The target was HupF, a hydrogenase assembly protein from Pseudomonadota, and the binder was an antibody Fv. The binding labels here, like the structures, all came from computation rather than experiment.

Target sequence, possibly a single domain: MCLAHPMKVLSLEGPSSAICDHAGKAQRVDIAFIDELAPGDWVTVHLGIAREKVSEADARQITDALSALDMVRRGETDIDHLFADLVDREPPRPPVSGPRDES

Starting Fv, numbered sequentially along each chain: VH: EVKLLESGGGLVQPGGSQKLSCAASGFTFSDYNMSWVRQAPGKGLEWIGEIRHINGRINYTPSLKDKFIISRDNAKNTLYLQMSKVRSEDTALYYCARGPFSESSYWGQGTTLTVSS VL: DIVMTQAAFSNPVTLGTSASISCRSSKSATGYSRNSNLYWYLQKPGQSPQLLIYQASKRASGVPDRFSSSGSGTDFTLRISRVEAEDVGVYYCAQASKTQATFGGGTKLEIK

Folding the sequences together gives this model.
Amino acid sequence: MCLAHPMKVLSLEGPSSAICDHAGKAQRVDIAFIDELAPGDWVTVHLGIAREKVSEADARQITDALSALDMVRRGETDIDHLFADLVDREPPRPPVSGPRDES
Amino acid sequence: EVKLLESGGGLVQPGGSQKLSCAASGFTFSDYNMSWVRQAPGKGLEWIGEIRHINGRINYTPSLKDKFIISRDNAKNTLYLQMSKVRSEDTALYYCARGPFSESSYWGQGTTLTVSS
Amino acid sequence: DIVMTQAAFSNPVTLGTSASISCRSSKSATGYSRNSNLYWYLQKPGQSPQLLIYQASKRASGVPDRFSSSGSGTDFTLRISRVEAEDVGVYYCAQASKTQATFGGGTKLEIK
Repeated sequence: MCLAHPMKVLSLEGPSSAICDHAGKAQRVDIAFIDELAPGDWVTVHLGIAREKVSEADARQITDALSALDMVRRGETDIDHLFADLVDREPPRPPVSGPRDES
Repeated sequence: EVKLLESGGGLVQPGGSQKLSCAASGFTFSDYNMSWVRQAPGKGLEWIGEIRHINGRINYTPSLKDKFIISRDNAKNTLYLQMSKVRSEDTALYYCARGPFSESSYWGQGTTLTVSS
Repeated sequence: DIVMTQAAFSNPVTLGTSASISCRSSKSATGYSRNSNLYWYLQKPGQSPQLLIYQASKRASGVPDRFSSSGSGTDFTLRISRVEAEDVGVYYCAQASKTQATFGGGTKLEIK
């Protein structure tokens, strides 16, 4: 699943284009589908296209959720590799781990 | 240094076809929306259309949209304007423009199309 | 479809005095907040157009502060204080929407 990332609008380049900040890096974003946008506003961006305008608070929550999700996926992947290794060795005890997260 | 160089103009008979080109350099062409604007002799500016950088979506001035086809080749850093069934009213200087409605606006020198009967 | 209307000629002005160029749009150019879609361009003789004002009131890089724009809704004015000889040319207003853009017919600045 491709995820949309929150970005802060830095400047407008006409009604259909904006320069946005993504983690300190400027990029040009298509804003044709956002009705009213100004510098300082936040948008969610997917594949270079703004999908919706969000509040700064919601942008922070989305950013935090994306970071937490990425950490869980990395941890879940690490657990899966470790879990697969233990299963192959035929342990005398049942595995204590399984799917830990629901996304 | 940003450069936009239009070419492909010249003399064309009414009813003919012509393809204009705009060679871009000095910037990452694939990151920018690009536009065509024309100016008939002694007349004002007329926006033709814009092709977007992300999905290649194109917007045209409504009266021109069945007559002109804007395209781009990001591998060649080139913008195109295909014209069909040209008429004398299409005689103009044709400009290639990068984001003309932004602070980063840049215009080429233009290429002249002359449609003579 | 948006129509941008300008007089073909300005009132003639003396060098060093102020000039005003009017632009009227058939559709409001003012967004709420700061999302305006009105633009001003200067085309000097023999040159490509250059951006003067974007977003109704912001000067483009390198444009002197003697250029300013005011107005809202459908009526906009470009003011040029202390007109200089280099200001000669045709001034275009333009409005951009999400699907199209329209230039005014241009106003030629006349100097006495």

The site on the target comprised strand residues L12 to G14, R28 to D30 and I49, together with loop residues P15, S16, I31 to L37, L47 and G48. It mixed acidic side chains with nonpolar surface and accessible backbone. At the start, CDR-H1 and CDR-H2 met the region around target R28 and D30, CDR-H3 lay by E13 and G14, and the VL loops covered L12, P15 and much of the I31 to L37 loop.

## Candidate 1: VL Y32N

With VL Y32N in CDR-L1, the Fv was predicted to bind more tightly and became the best design so far. Tyrosine and asparagine both only grazed target E36, so the local contacts did not explain the gain. Nearby, VL R34 formed a salt bridge with target D41, suggesting that the smaller residue let the loop settle differently.

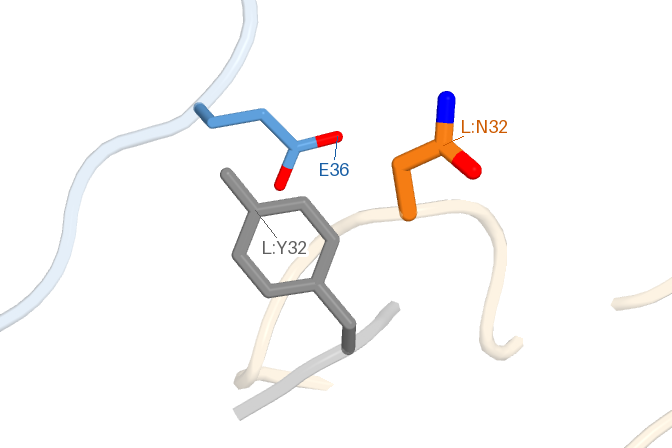
VL Y32N near target E36, with the old binder laid onto the new pose, the old side chain in gray, the new one in orange and target residues in blue. Dashes in these pictures mark polar contacts in a single prediction; the text follows the consensus of the predictions, so the two can differ.

## Candidate 2: VH H53F and VL N37F

VH H53F with VL N37F outperformed the best design so far in silico, and both were kept. VH F53 gave up the histidine's hydrogen bond to the target R28 backbone but spread across R28, V29 and D30. VL F37 covered target L12, G14 and P15, where asparagine had only brushed P15. Broader nonpolar contact at either or both positions probably outweighed the lost hydrogen bonds, which included one from VH S104 to target E13.

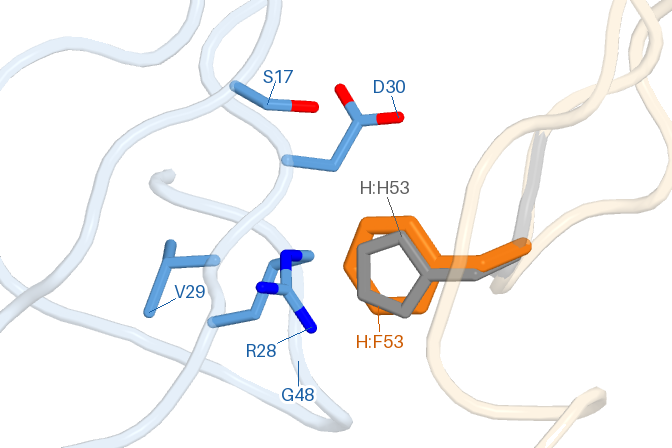
VH H53F with target S17, R28, V29, D30 and G48.

## Candidate 3: VH I54F and VL R34K

The pair VH I54F and VL R34K was predicted to destabilize the complex and was dropped. The ring at VH 54 retained target G48 and I49 but exchanged D30 for L47. VL K34 made no lasting contact, losing the arginine's salt bridge to target D41 and its contact with A38, though also its unfavorable proximity to K53. Either replacement could have been responsible.

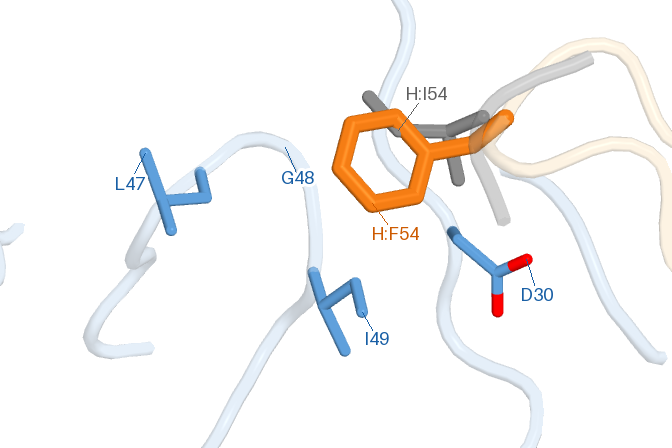
VH I54F with target D30, L47, G48 and I49.

## Candidate 4: VH F101D

VH F101D in CDR-H3 was superior by the score and was carried forward. The contacts did not account for this. A backbone hydrogen bond to target G14 disappeared, VH S102 eased away from target E13, and the new aspartate sat near the like charge of E13. Removing a poorly buried aromatic ring may have helped, but that remained a guess.

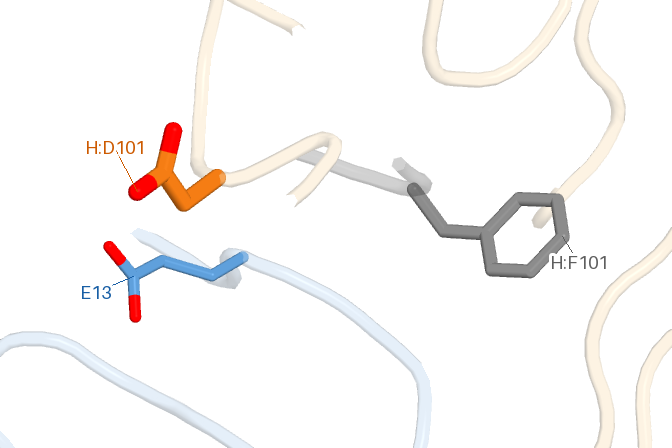
VH F101D beside target E13, with the old binder laid onto the new pose.

## Candidate 5: VH S102I, VL F37Y and VL S97K

Combining VH S102I, VL F37Y and VL S97K gave an Fv predicted to bind much more weakly, and none was retained. VH I102 lost the serine's light touch on target E13. VL Y37 kept target G14 and P15 but no longer reached L12, while VL K97 only skimmed P15, as serine had. VL K98 also lost its hydrogen bond to the target I31 backbone. The added bulk may have disturbed the fit around P15.

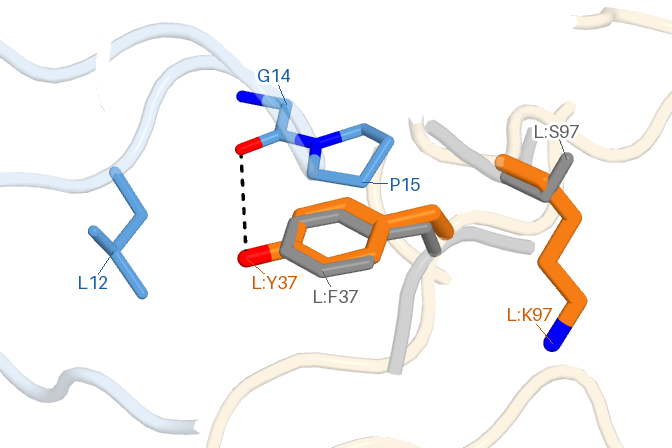
VL F37Y and VL S97K with target L12, G14 and P15.

## Candidate 6: VL N32D, F37V and K98R

The VL replacements N32D, F37V and K98R together underperformed in silico and were discarded. VL D32 drew away from the acidic target E36, and VL V37 reached only P15. VL K98 had hydrogen-bonded to the backbone of target P15, I31 and I34, an arrangement suited to a compact ammonium group among carbonyl oxygens. Arginine instead bonded to the A32 backbone and paired with D35. These contacts, even with VL R34 taking over the P15 and I31 bonds, apparently did not cover the losses.

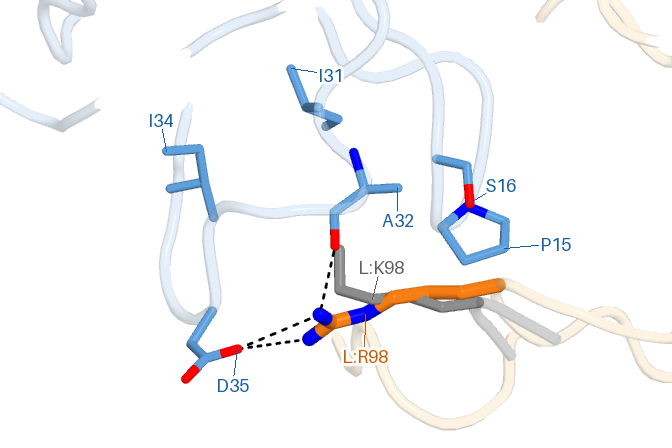
VL K98R with target P15, S16, I31, A32, I34 and D35.

## Candidate 7: VH P100G and VL G31Y

VH P100G plus VL G31Y left predicted binding about the same, so neither was adopted. Position 100 of VH stayed at the fringe of target E13. VL Y31 lay against target L12, P15 and E36 and hydrogen-bonded to the L37 backbone, where glycine had contributed nothing. Replacing proline with flexible glycine might have offset this, as might the loss of contact between VH R52 and target S16.

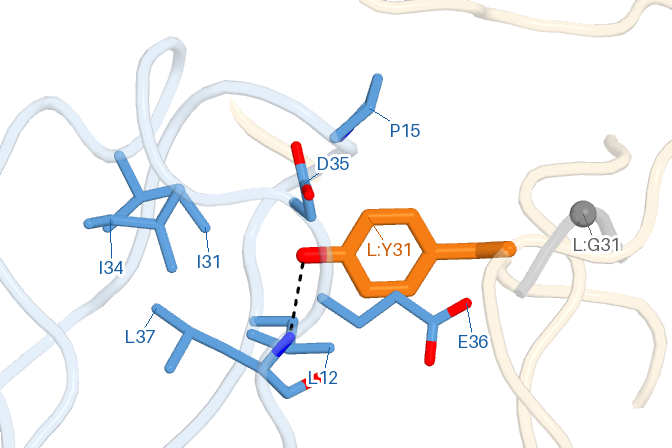
VL G31Y with target L12, P15, I31 and I34 to L37.

## Candidate 8: VH F53W and VL A96R

The candidate carrying VH F53W and VL A96R was inferior by the score and was set aside. Tryptophan kept target R28 and V29 and extended to G48, but neighboring VH N33 and R52 lost their hydrogen bonds to target S17. VL R96 met target P15 just as alanine had, without finding a partner for its charge. Either large side chain may have crowded the interface.

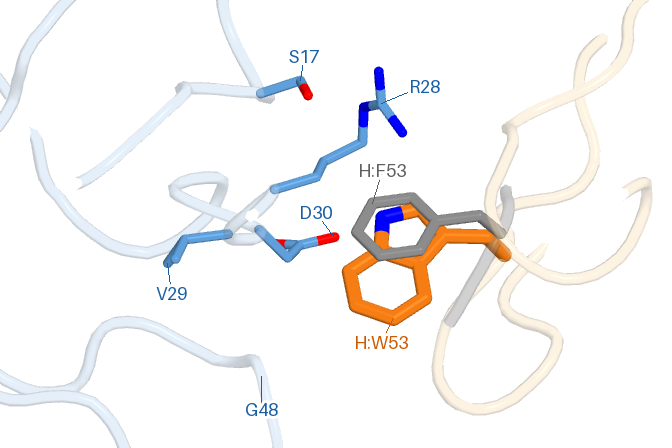
VH F53W with target S17, R28, V29, D30 and G48.

## Candidate 9: VL S97T

VL S97T made no clear difference in silico and was not kept. Serine and threonine both lay at the edge of target P15, so the extra methyl group had little to engage. A new hydrogen bond from the VL K98 backbone to target S16 brought no evident benefit.

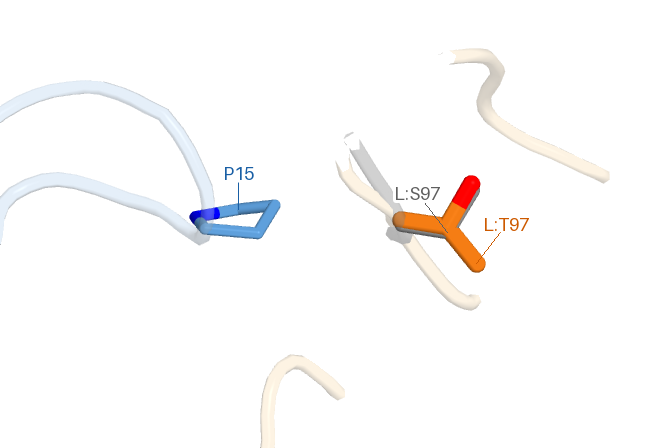
VL S97T beside target P15.

## Candidate 10: VH R52G, VH F53H and VL Y39T

With VH R52G, VH F53H and VL Y39T, the Fv was predicted to bind more weakly, and the set was rejected. Glycine removed the arginine's hydrogen bonds to target S16 and S17 and its salt bridge with D30. VH H53 held target R28 but not V29, and VL T39 lost the tyrosine's faint contact with E13 and G14. VH I54 also left target D30, so a thinner CDR-H2 interface was a plausible cause.

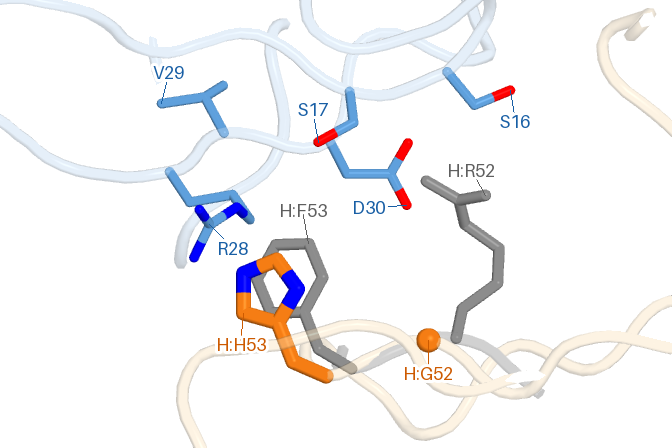
VH F53H and VH R52G with target S16, S17, R28, V29 and D30.

## Candidate 11: VH D101L and VL F37N

VH D101L with VL F37N was predicted to destabilize the complex greatly, and neither went forward. Leucine removed the like-charge pairing with target E13 but only brushed G14. Returning VL 37 to asparagine uncovered target L12 and G14, and VL Q55 lost its hydrogen bond to the L12 backbone. The result fitted a preference for phenylalanine at VL 37, although a nonpolar VH 101 may also have been costly.

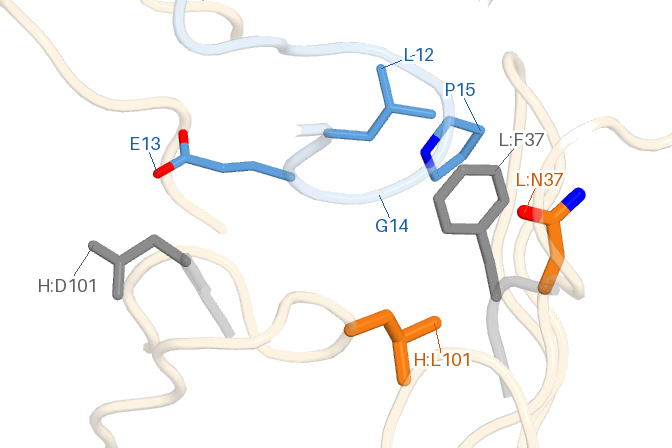
VL F37N and VH D101L with target L12, E13, G14 and P15.

## Candidate 12: VH I54T, VL S33L and VL N35Q

Together, VH I54T, VL S33L and VL N35Q outperformed the best design so far in silico and took its place. Threonine preserved the contacts with target D30, G48 and I49 while adding a hydrogen bond to D30, a natural partner for a hydroxyl. VL L33 settled against target P15, E36 and L37, which serine had not engaged. VL Q35 loosened its hold on target L12, and VH R52 lost its bond to S17, making the first two replacements the likelier contributors.

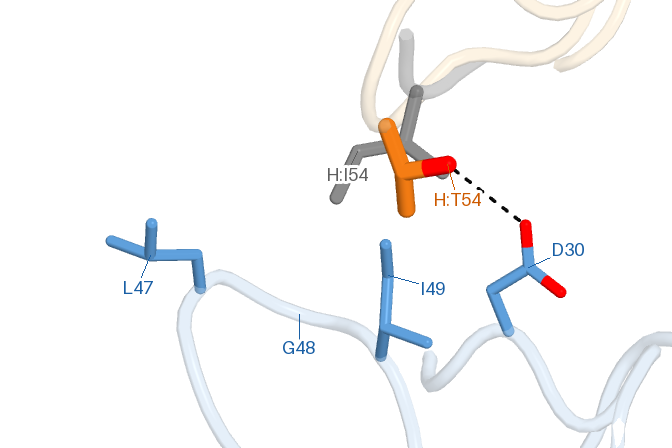
VH I54T with target D30, L47, G48 and I49.

## Candidate 13: VL G31Y

VL G31Y, now alone, was about level by the score and was not adopted. Tyrosine again met target L12, P15 and E36 and bonded to the L37 backbone, but VL L33 lost its contacts with P15, E36 and L37. The two side chains appeared to compete for the same patch, so that one merely substituted for the other.

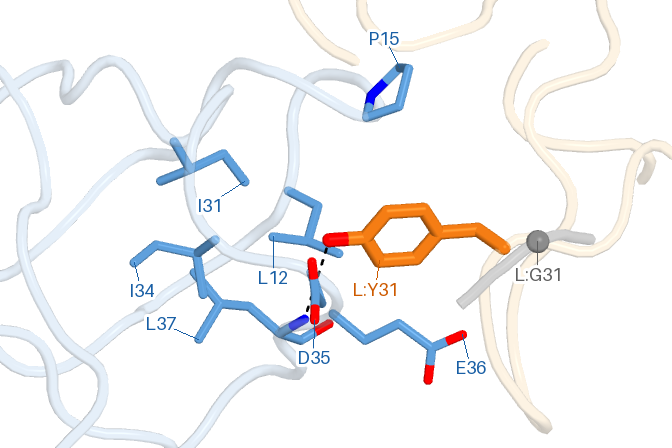
VL G31Y with target L12, P15, I31 and I34 to L37.

## Candidate 14: VH D31I

VH D31I in CDR-H1 neither raised nor lowered predicted binding appreciably, and aspartate stayed. The pose shifted, yet the hydrogen bond to target R28 survived. It came from the binder's backbone, which probably explained why the side chain mattered so little.

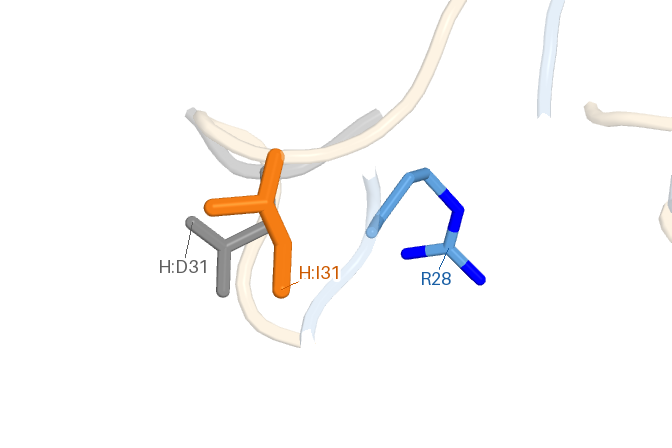
VH D31I beside target R28.

## Candidate 15: VH R52F, VH T54S and VL Q35N

The combination of VH R52F, VH T54S and VL Q35N was predicted to stabilize the complex and became the best design so far. VH F52 rested against target S16 and D30, replacing a backbone hydrogen bond and a salt bridge. VH S54 kept the hydrogen bond to target D30 and the contact with I49, though not G48, and VH N55 also reached I49. The restored VL N35 remained marginal at target L12. Arginine was thus dispensable at VH 52 in this setting, perhaps because a ring filled the space that glycine had left empty.

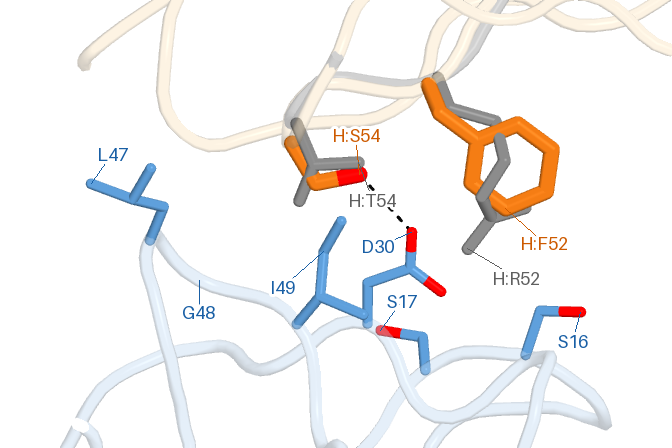
VH T54S and VH R52F with target S16, S17, D30, L47, G48 and I49.

## Candidate 16: VH D31I

On the updated background, VH D31I performed about equally in silico and was again left out. Its backbone bonded to target R28 as before, reinforcing the view that a negative charge was not needed there.

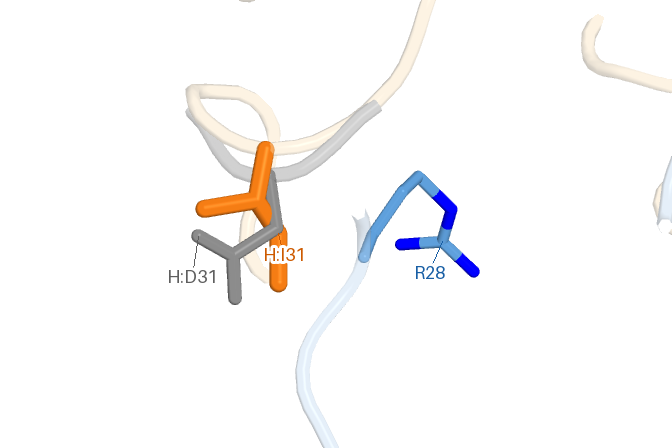
VH D31I next to target R28.

## Candidate 17: VH Y32F, S54Y and S102Y

The VH replacements Y32F, S54Y and S102Y were far inferior by the score and were abandoned. VH F32 lay against target R28 as tyrosine had. VH Y54 moved to target L47 and G48, losing I49 and the hydrogen bond to D30, which VH N55 picked up. VH Y102 exchanged a hydrogen bond to the target L12 backbone for contact with S11. Both serine positions may have been too confined for rings.

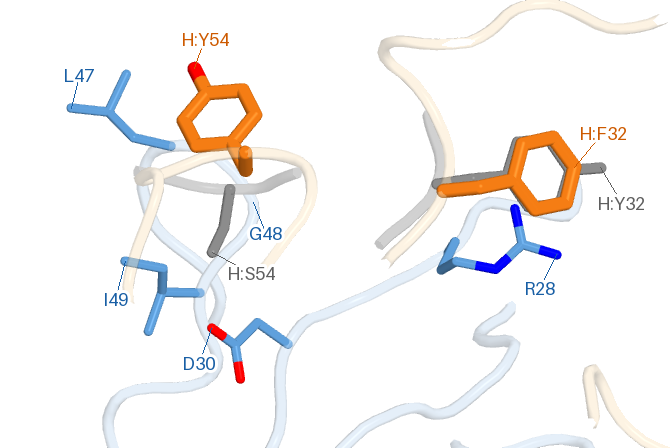
VH S54Y and VH Y32F with target R28, D30, L47, G48 and I49.

## Candidate 18: VH F53L, VH D101E and VL A96P

VH F53L, VH D101E and VL A96P jointly underperformed by a wide margin in silico and were not kept. VH L53 retained only target R28, and neighboring VH S54 lost both D30 and I49. VH E101 lay directly against the like-charged target E13, while VL P96 kept the contact with P15. The loosening of CDR-H2 suggested that the phenylalanine had helped seat that loop, though the other replacements could have shared the blame.

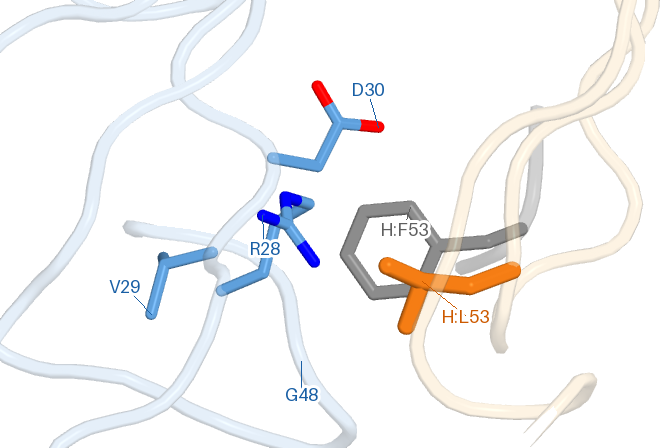
VH F53L with target R28, V29, D30 and G48.

## Final design and target preferences

Candidate 15 was the best overall, with a confidently modelled interface and much tighter predicted binding than the starting Fv. It carried VH R52F, H53F, I54S and F101D, and VL Y32N, S33L and N37F.

Final sequence: VH: EVKLLESGGGLVQPGGSQKLSCAASGFTFSDYNMSWVRQAPGKGLEWIGEIFFSNGRINYTPSLKDKFIISRDNAKNTLYLQMSKVRSEDTALYYCARGPDSESSYWGQGTTLTVSS VL: DIVMTQAAFSNPVTLGTSASISCRSSKSATGNLRNSFLYWYLQKPGQSPQLLIYQASKRASGVPDRFSSSGSGTDFTLRISRVEAEDVGVYYCAQASKTQATFGGGTKLEIK

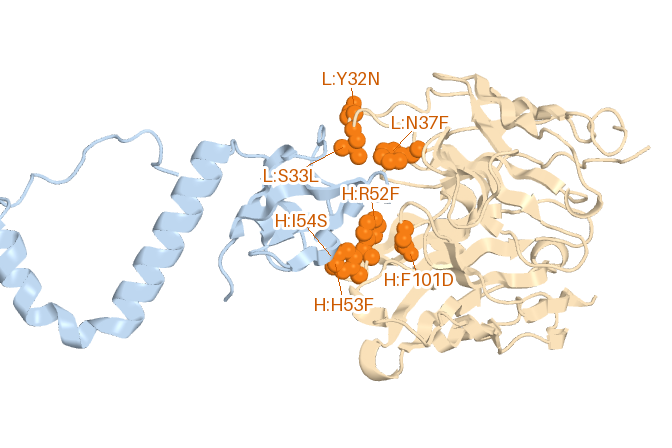
The whole final complex, with the target in pale blue, the binder in pale orange and side chains differing from the start as orange spheres.

Around target R28 to D30, the predictions favored phenylalanines at VH 52 and 53 and a small hydroxyl residue at VH 54 to hydrogen-bond with D30. VH R57 supplied a salt bridge to D30, while VH Y32 and the VH 31 backbone held R28. Around target P15, they favored leucine at VL 33, phenylalanine at VL 37, alanine at VL 96 and a lysine at VL 98 bonded to the target backbone. VH S102 and VL Q55 anchored the target L12 backbone. Most of these preferences were inferred from grouped replacements or persistent contacts. Only VL N32 and VH D101 improved the prediction in isolation, and neither had a clear contact explanation.

The predictions argued against aromatic residues at VH 54, bulky ones at VH 102, emptying VH 52, and exchanging the phenylalanines at VH 53 or VL 37, again on evidence from combinations. Adding tyrosine at VL 31 or changing the marginal side chains at VH 31 and VL 97 to isoleucine and threonine offered no computed gain.